Shaping a minibinder for a fungal DUF4219 protein

This site poses a problem of mixed chemistry: aromatic and aliphatic side chains lie among charged groups and exposed backbone, so a binder must bury greasy surface without stranding polar atoms. The target is a DUF4219 domain-containing protein from Puccinia graminis f. sp. tritici, possibly just one domain of it, and the binder has 87 residues.

Target sequence: MEHGNMSGTEKSDTPASNGVPILDGSNYTNWHSRMFIYLRGKKLWKCCTEPVAEDATDAQKEAYIESGDKAIAIITSRLDP

Starting binder: MLKHFKKFVKKLKSLIKLKGKKVNKYEGEIDNLAEKIEKEMKEVMKKEGFSDKEAEEIGKKLNIAKNAKEPHEFISAIFDIIKIVMQ

Computed backbone of the complex, before any changes:
């Protein structure tokens, strides 16, 4: 069997080859699962699910917002070409 | 699946793009776009046979996204919207 399970190349920084398919109205479960895995691998999942720390510095808040912007861009890039 | 899915996605991408801009002078435009998107999404859901309750849930999630100050609020609402539409 070729590399048919979770490919190791999912850790690539290349957005088009991140293993997340374009959302097309019939692949939500696959899309969501791969998006979740990809965002976790890029350490972006925390900003998708958790508030910024109560004691975060201004710099940490800014990094948190920037991480969220990156996650949003990744999600948007896989909604439609 | 959904015939109007691409229209929905296009409007959602427009909201995300507008939200991602620096937000000091364009808050009214974001509100306007979010209202148009809510209206369009509710119309799509009615045409696809979703209940009025499901359409109201989309409206609630769009309002959360519009008013979100932190990424987790916005992203969670976006995921919820996609989930509702895609089921």
């Amino acid at each position: 069997m070729e590399h048919g399970n979770m490919s190791g190349t999912e850790k690539s920084d290349t957005p088009a080859s991140n293993g997340v398919p374009i959302l097309d109205g019939s692949n939500y479960t696959n899309w969501h699962s791969r998006m979740f895995i990809y965002l976790r691998g890029k350490k972006l999942w925390k900003c998708c699910t958790e508030p910024v720390a109560e004691d975060a510095t201004d710099a940490q808040k800014e990094a948190y917002i920037e991480s969220g912007d990156k996650a949003i861009a990744i999600i948007t890039s896989r909604l439609d070409p | 699946m959904l015939k109007h899915f691409k229209k929905f996605v296009k409007k959602l991408k427009s909201l995300i793009k507008l939200k991602g801009k620096k937000v000091n002078k364009y808050e009214g435009e974001i509100d306007n776009l979010a209202e148009k998107i809510e209206k369009e999404m509710k119309e799509v859901m009615k045409k696809e046979g979703f209940s009025d309750k499901e359409a109201e849930e989309i409206g609630k999630k769009l309002n959360i996204a519009k008013n979100a100050k932190e990424p987790h609020e916005f992203i969670s609402a976006i995921f919820d919207i996609i989930k509702i539409v895609m089921q």

All structures, and every gain or loss in binding, are computed predictions that no measurement has confirmed. Each trial mutates the reference, the best design so far. Mutations always belong to the binder, and target residues are marked as such. The binder approaches mainly through helix 1 and helix 4.

Trial 1. What does Gly20Met/Asp52Glu/Ile82Leu do? Gly20 in helix 1 and Asp52 in helix 3 have no steady contacts, while Ile82 in helix 4 meets target Leu23, Tyr28 and Trp31.

Result: The set is expected to help and becomes the reference. Leu82 keeps those partners, Met20 reaches target Asp69 and Ile72, and binder Lys22 gains a salt bridge to target Asp69. Added burial may contribute, though no mutation is isolated.

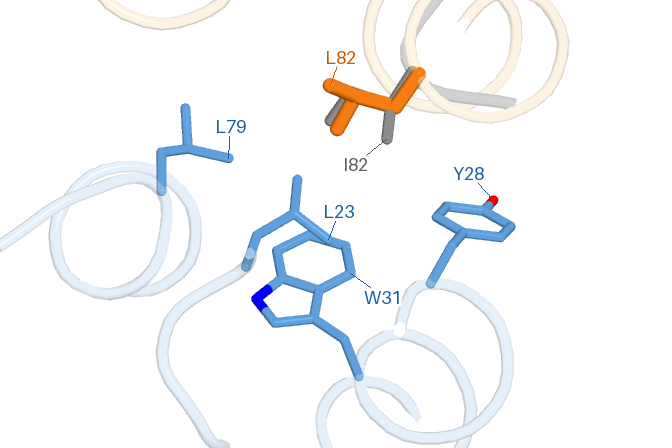
Ile82Leu beside target Leu23, Tyr28, Trp31 and Leu79, with the old side chain gray, the new one orange and target residues blue. Here and below, any dashes link polar atoms that lie close in one sampled model; the text goes by what most predictions agree on, which may be fewer bonds.

Trial 2. How does His4Glu/Ser14Asn/His72Ile/Phe74Leu fare? His4 and Ser14 lack steady contacts. In helix 4, His72 lies along target residues 48–51 and hydrogen-bonds backbone to backbone with target Cys47, while Phe74 meets target Ile72.

Result: It comes out ahead in the prediction and is carried forward. The binder shifts, bringing Lys6 and Val9 against target Thr76. Position 72 loses its hydrogen bond and Leu74 only grazes its partner, so the mutated residues' contacts do not explain the gain.

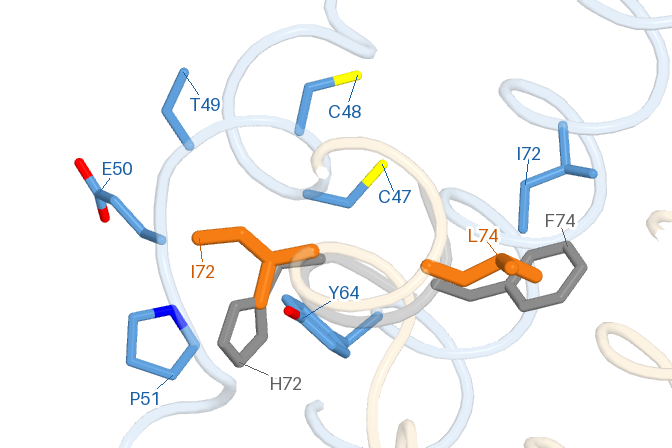
His72Ile/Phe74Leu near target residues 47–51, Tyr64 and Ile72.

Trial 3. What about Lys3Ser/Leu82Phe? Lys3 brushes target Asp80, and Leu82 sits among target Leu23, Tyr28, Trp31 and Leu79.

Result: The pair is expected to hurt and is dropped. Both positions keep their partners, but binder Phe5 loses target Leu79. The added ring may crowd this hydrophobic patch.

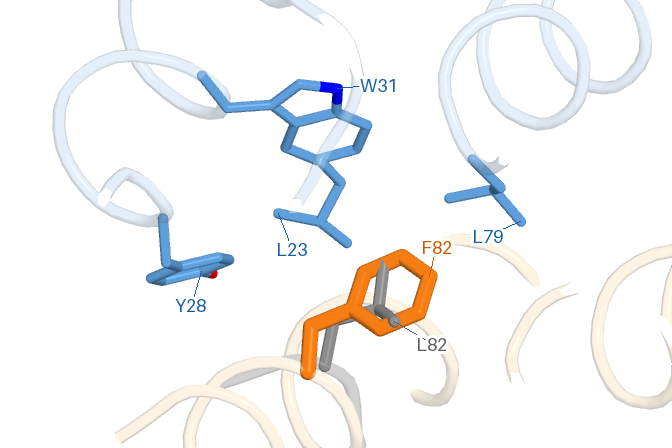
Leu82Phe among target Leu23, Tyr28, Trp31 and Leu79.

Trial 4. How does Leu82Val/Met86Thr compare? Leu82 occupies that same patch, and Met86, ending helix 4, touches target Leu23 and Asp24.

Result: Predicted to be advantageous, this becomes the reference. Thr86 keeps its partners, and Val82 gives up only target Leu79, while binder Phe79 loses a backbone hydrogen bond to target Tyr28. A compact side chain at 82 may fit more easily.

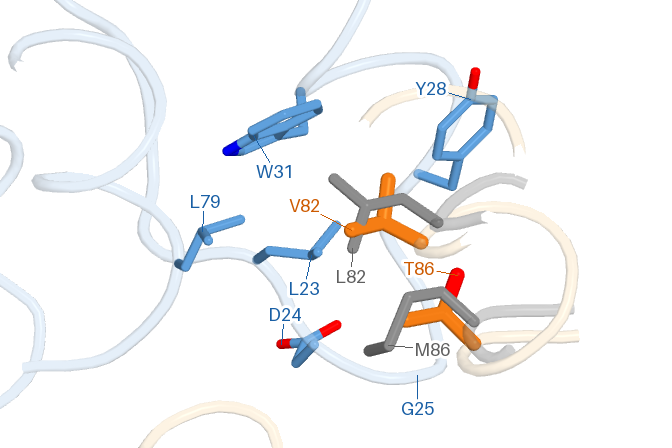
Leu82Val/Met86Thr near target Leu23, Asp24, Tyr28 and Trp31.

Trial 5. What follows from Lys13Ala/Lys22Val/Ile75Leu? Lys13 in helix 1 touches target Ile72 and forms a salt bridge with target Asp69. Loop residue Lys22 lies near the like charge of target Lys61, and Ile75 in helix 4 meets target Cys48, Ile72 and Ile75.

Result: The set falls far behind in the prediction and is discarded. No reliable complex emerges, so a lost charge pair or altered packing at 75 can only be suspected.

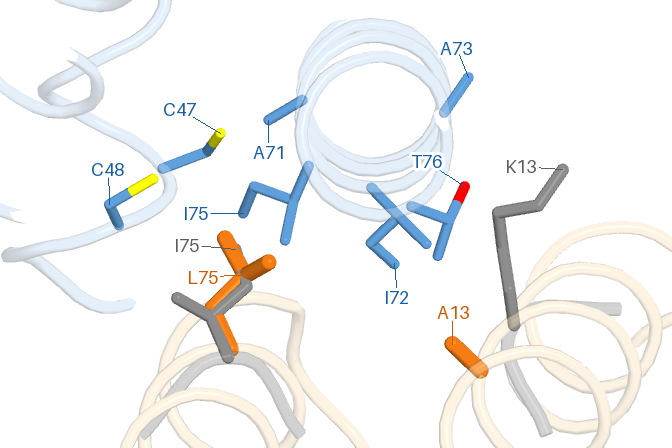
Ile75Leu/Lys13Ala with target Cys48, Ile72, Ile75 and Thr76.

Trial 6. Where does Glu35Asp/Ile72His/Thr86Met lead? Glu35 in helix 2 has no steady contact, Ile72 lies along target residues 48–51, and Thr86 touches target Leu23 and Asp24.

Result: This is expected to help and becomes the reference. Met86 keeps the same partners, and His72 recovers the backbone hydrogen bond to target Cys47. Histidine may position the main chain better, although it was absent from the favored set in trial 2.

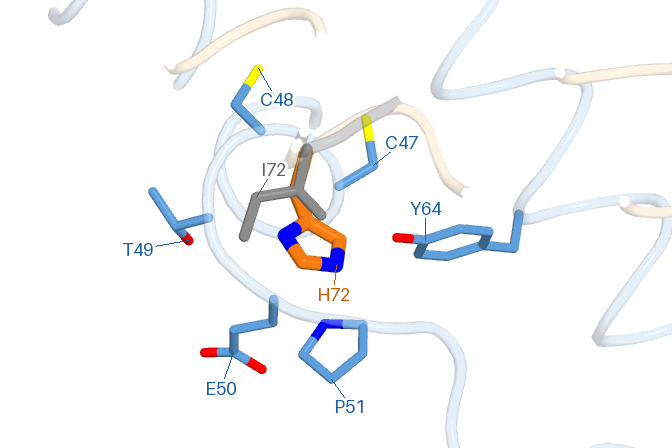
Ile72His beside target residues 47–51 and Tyr64.

Trial 7. What does Lys6Arg/Phe79Ser do? Lys6 in helix 1 touches target Thr76 and pairs with target Asp80. Phe79 in helix 4 nestles among target Trp31, His32, Met35, Trp45 and Ile75.

Result: It comes out behind in the prediction and is set aside. Arg6 preserves the salt bridge, but Ser79 merely skims target Tyr28 and His32. Emptying the aromatic pocket is the likelier cost.

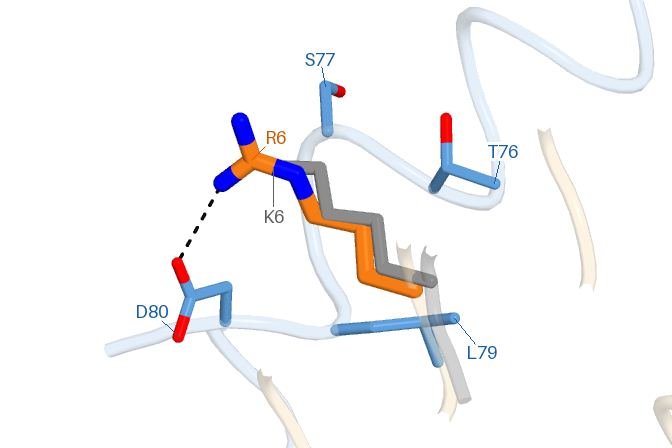
Lys6Arg near target Thr76, Leu79 and Asp80.

Trial 8. How does Val9Ala/Lys17Ala/Pro71Val fare? In helix 1, Val9 touches target Thr76, and Lys17 meets target Ile65 and pairs with target Asp69. Pro71, starting helix 4, rests on target Tyr64 and Gly68.

Result: The prediction counts this as damaging, so the reference stands. Val71 adds target Ile72, but both alanines make little contact, and the shifted binder loses Lys6's salt bridge. Helix 1 probably loses its grip.

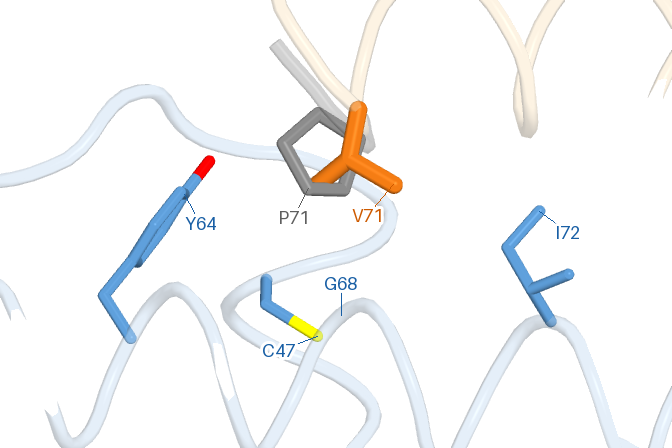
Pro71Val near target Tyr64, Gly68 and Ile72.

Trial 9. What about Lys13Val/Glu70Val/Ile75Val/Phe79Gln? Lys13 pairs with target Asp69, and loop residue Glu70 touches target Pro51 and hydrogen-bonds to the backbone of target Val52. Ile75 and Phe79 cover hydrophobic target surface.

Result: The set is expected to hurt severely and is dropped. The binder cannot be placed with confidence, plausibly because polar anchors and hydrophobic bulk go together.

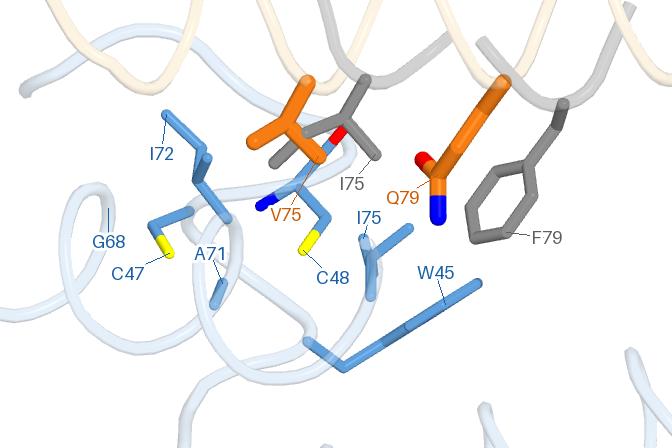
Phe79Gln/Ile75Val with target Trp45, Cys48, Ile72 and Ile75.

Trial 10. How does Leu2Trp/Lys21His/Ile78Met/Met86Val compare? Leu2 grazes target Leu23, Leu79 and Asp80, and Ile78 grazes target Ile75. Lys21 in helix 1 pairs with target Glu62, and Met86 touches target Leu23 and Asp24.

Result: Predicted to be highly damaging, it is not kept. Trp2 reaches target residues 23–25, Met78 settles against target Ile75, and Val86 moves to target Tyr28. The new packing apparently cannot offset the salt bridges lost at binder positions 6 and 21.

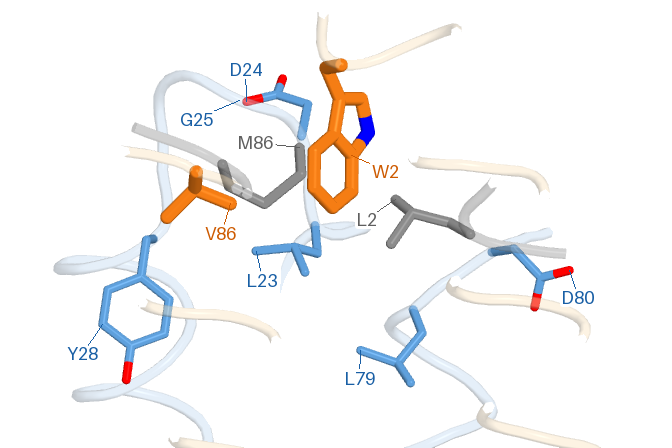
Met86Val/Leu2Trp near target residues 23–25 and Tyr28.

Trial 11. What follows from Lys3Met/Leu74Val/Lys83Glu? Lys3 brushes target Asp80, Leu74 brushes target Ile72, and Lys83 in helix 4 lies against target Tyr28.

Result: The prediction puts it far behind, and the reference stays. Val74 moves closer to its partner and Glu83 keeps the tyrosine, but the binder shifts and Lys6 loses its contacts. Glutamate may suit the aromatic ring less well than lysine.

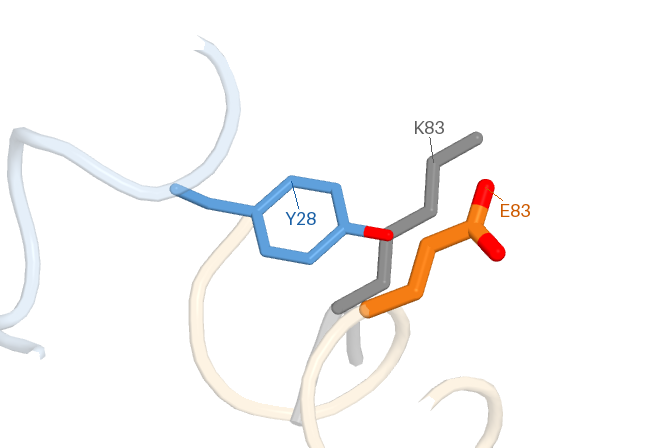
Lys83Glu beside target Tyr28.

Trial 12. What does Lys21Gln/Lys22His/Lys83Thr do? Lys21 pairs with target Glu62, Lys22 sits near target Lys61, and Lys83 touches target Tyr28.

Result: This is expected to hurt greatly and is discarded. His22 and Thr83 hydrogen-bond to target Asp69 and Tyr28 respectively. In the shifted complex, binder positions 6 and 21 lose their salt bridges while Lys13 pairs with target Asp80, apparently a poor exchange.

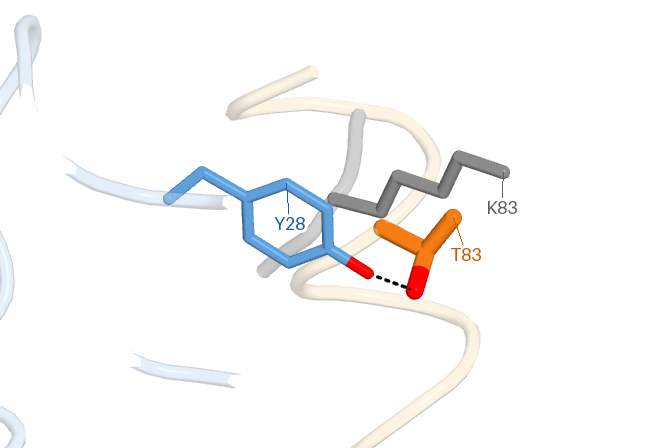
Lys83Thr beside target Tyr28.

Trial 13. How does Lys6Asn/Glu70Leu/Lys83Ile fare? Lys6 pairs with target Asp80, Glu70 bonds to the backbone of target Val52, and Lys83 meets target Tyr28.

Result: A large predicted loss leaves the reference in place. The binder shifts, with Asn6 disengaged, Leu70 against target Tyr64 and Ile83 still on target Tyr28. The missing polar links probably matter.

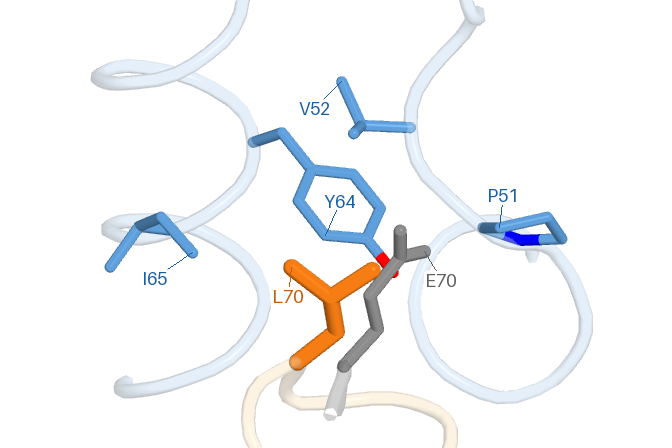
Glu70Leu near target Pro51, Val52 and Tyr64.

Trial 14. What about Lys6Arg/Lys21His/Glu70Asp? The old residues link to target Asp80, Glu62 and the Val52 backbone, respectively.

Result: The set is predicted to be very damaging and is dropped. All these links disappear, and binder Met20 loses target Val52 and Lys61. Aspartate may be too short. Arg6 held its salt bridge in trial 7, so its loss here seems to depend on context.

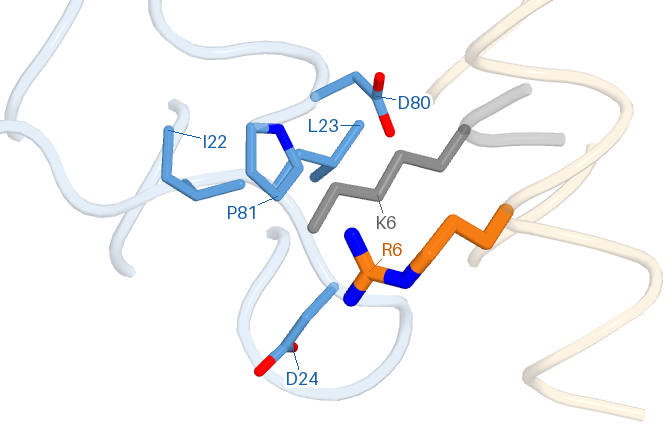
Lys6Arg near target Asp24, Asp80 and Pro81, with the old binder overlaid on the new pose.

Trial 15. Where does Lys6Tyr/Met20Leu/His72Asn lead? Lys6 pairs with target Asp80, and His72 bonds to target Cys47. Met20 now lies among target Val52, Lys61, Tyr64 and Ile65.

Result: It comes out far behind in the prediction and is not kept. Tyr6 hydrogen-bonds to the backbone of target Leu23, Asn72 trades its bond for one to target Tyr64, and Leu20 meets only target Ile72. Branched leucine may fit methionine's niche poorly.

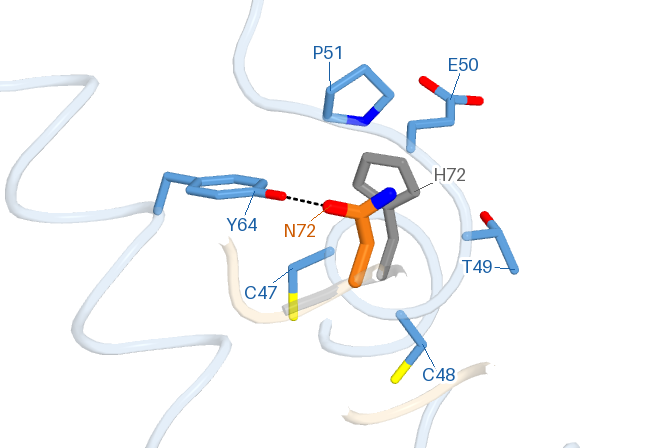
His72Asn beside target residues 47–51 and Tyr64.

Trial 16. How does Lys10Leu/Glu70Arg/Lys83Ala/Met86Ile compare? Lys10 skims target Thr76, Glu70 bonds to target Val52, Lys83 meets target Tyr28, and Met86 touches target Leu23 and Asp24.

Result: The expected harm is large, and the reference stands. Ile86 adds target Gly25 and Tyr28, but Arg70 lacks the hydrogen bond and binder Met20 loses contacts. Arginine cannot accept a bond from a backbone NH, a possible cause.

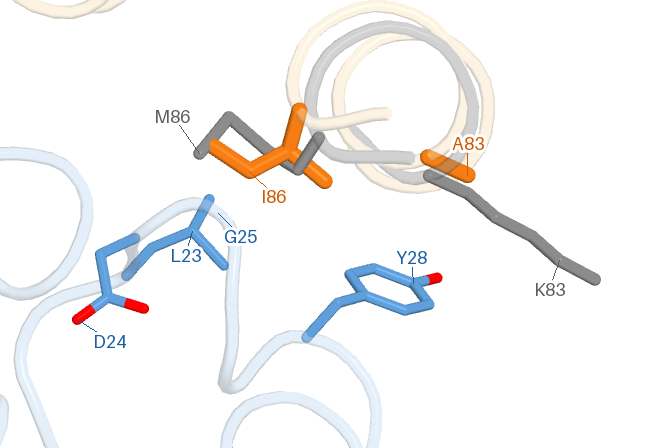
Met86Ile/Lys83Ala near target residues 23–25 and Tyr28.

Trial 17. What follows from Val9Glu/Met20Glu/Lys21Arg? Val9 touches target Thr76, Met20 fills its niche by target Tyr64, and Lys21 pairs with target Glu62.

Result: Predicted to be strongly damaging, this is set aside. The binder shifts, Arg21 finds no steady partner, Glu9 meets target Leu23 and Leu79, and Glu20 meets target Ile72. Charges against greasy surface are probably costly.

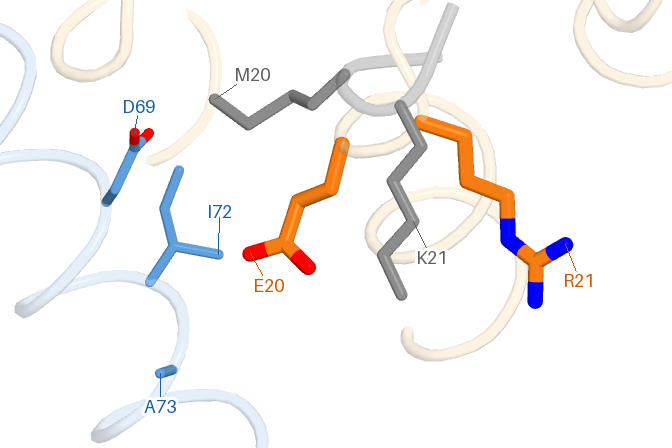
Met20Glu/Lys21Arg near target Asp69 and Ile72, with the old binder overlaid on the new pose.

Trial 18. What does Glu70Asp/Val82Ala/Lys83Asn do? Glu70 bonds to target Val52, Val82 meets target Leu23, Tyr28 and Trp31, and Lys83 touches target Tyr28.

Result: The prediction places it far behind, so it is dropped. Asp70 again misses the hydrogen bond, and Ala82 and Asn83 reach only target Tyr28. Alanine probably underfills the patch.

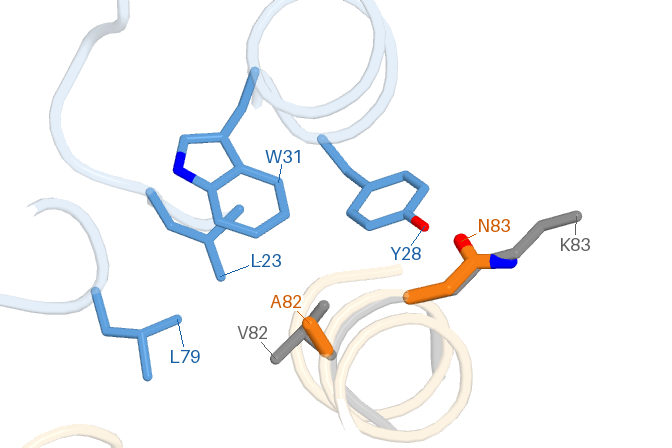
Val82Ala/Lys83Asn near target Leu23, Tyr28 and Trp31.

The best design comes from trial 6. It is predicted to be far better than the start, with a confidently modelled interface, and carries His4Glu/Ser14Asn/Gly20Met/Glu35Asp/Asp52Glu/Phe74Leu/Ile82Val.

Final binder: MLKEFKKFVKKLKNLIKLKMKKVNKYEGEIDNLADKIEKEMKEVMKKEGFSEKEAEEIGKKLNIAKNAKEPHELISAIFDIVKIVMQ

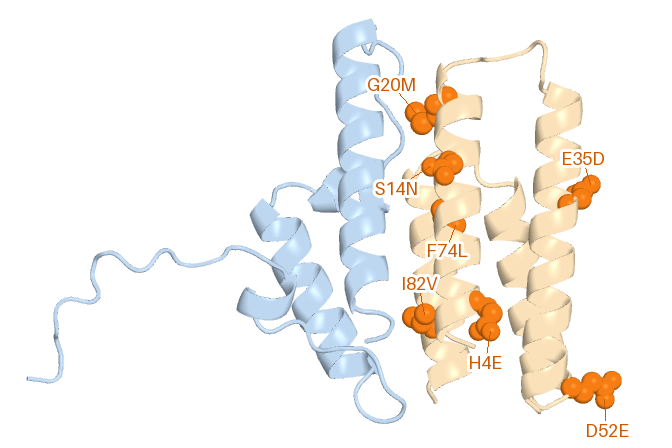
The final complex, with the target pale blue, the binder pale orange and side chains that differ from the start as orange spheres.

What does this target want? Because mutations came in groups, each preference is an inference. On binder helix 4, the predictions favor hydrophobic side chains of fitting size: Ile75 against target Cys48 and Ile72, aromatic Phe79 by target Trp31 and Met35, and compact Val82 by target Leu23 and Tyr28. Binder His72 lies along target residues 47–51, Glu70 has the length to reach the backbone of target Val52, and Lys83 rests on target Tyr28.

On helix 1, they favor flexible, nonpolar Met20 near target Tyr64, and lysines facing acids: Lys6 with target Asp80, Lys13 and Lys17 with target Asp69, and Lys21 with target Glu62. They argue against removing those charges, shortening Glu70, placing polar residues at 79 or acids on greasy surface, and making position 82 very large or very small.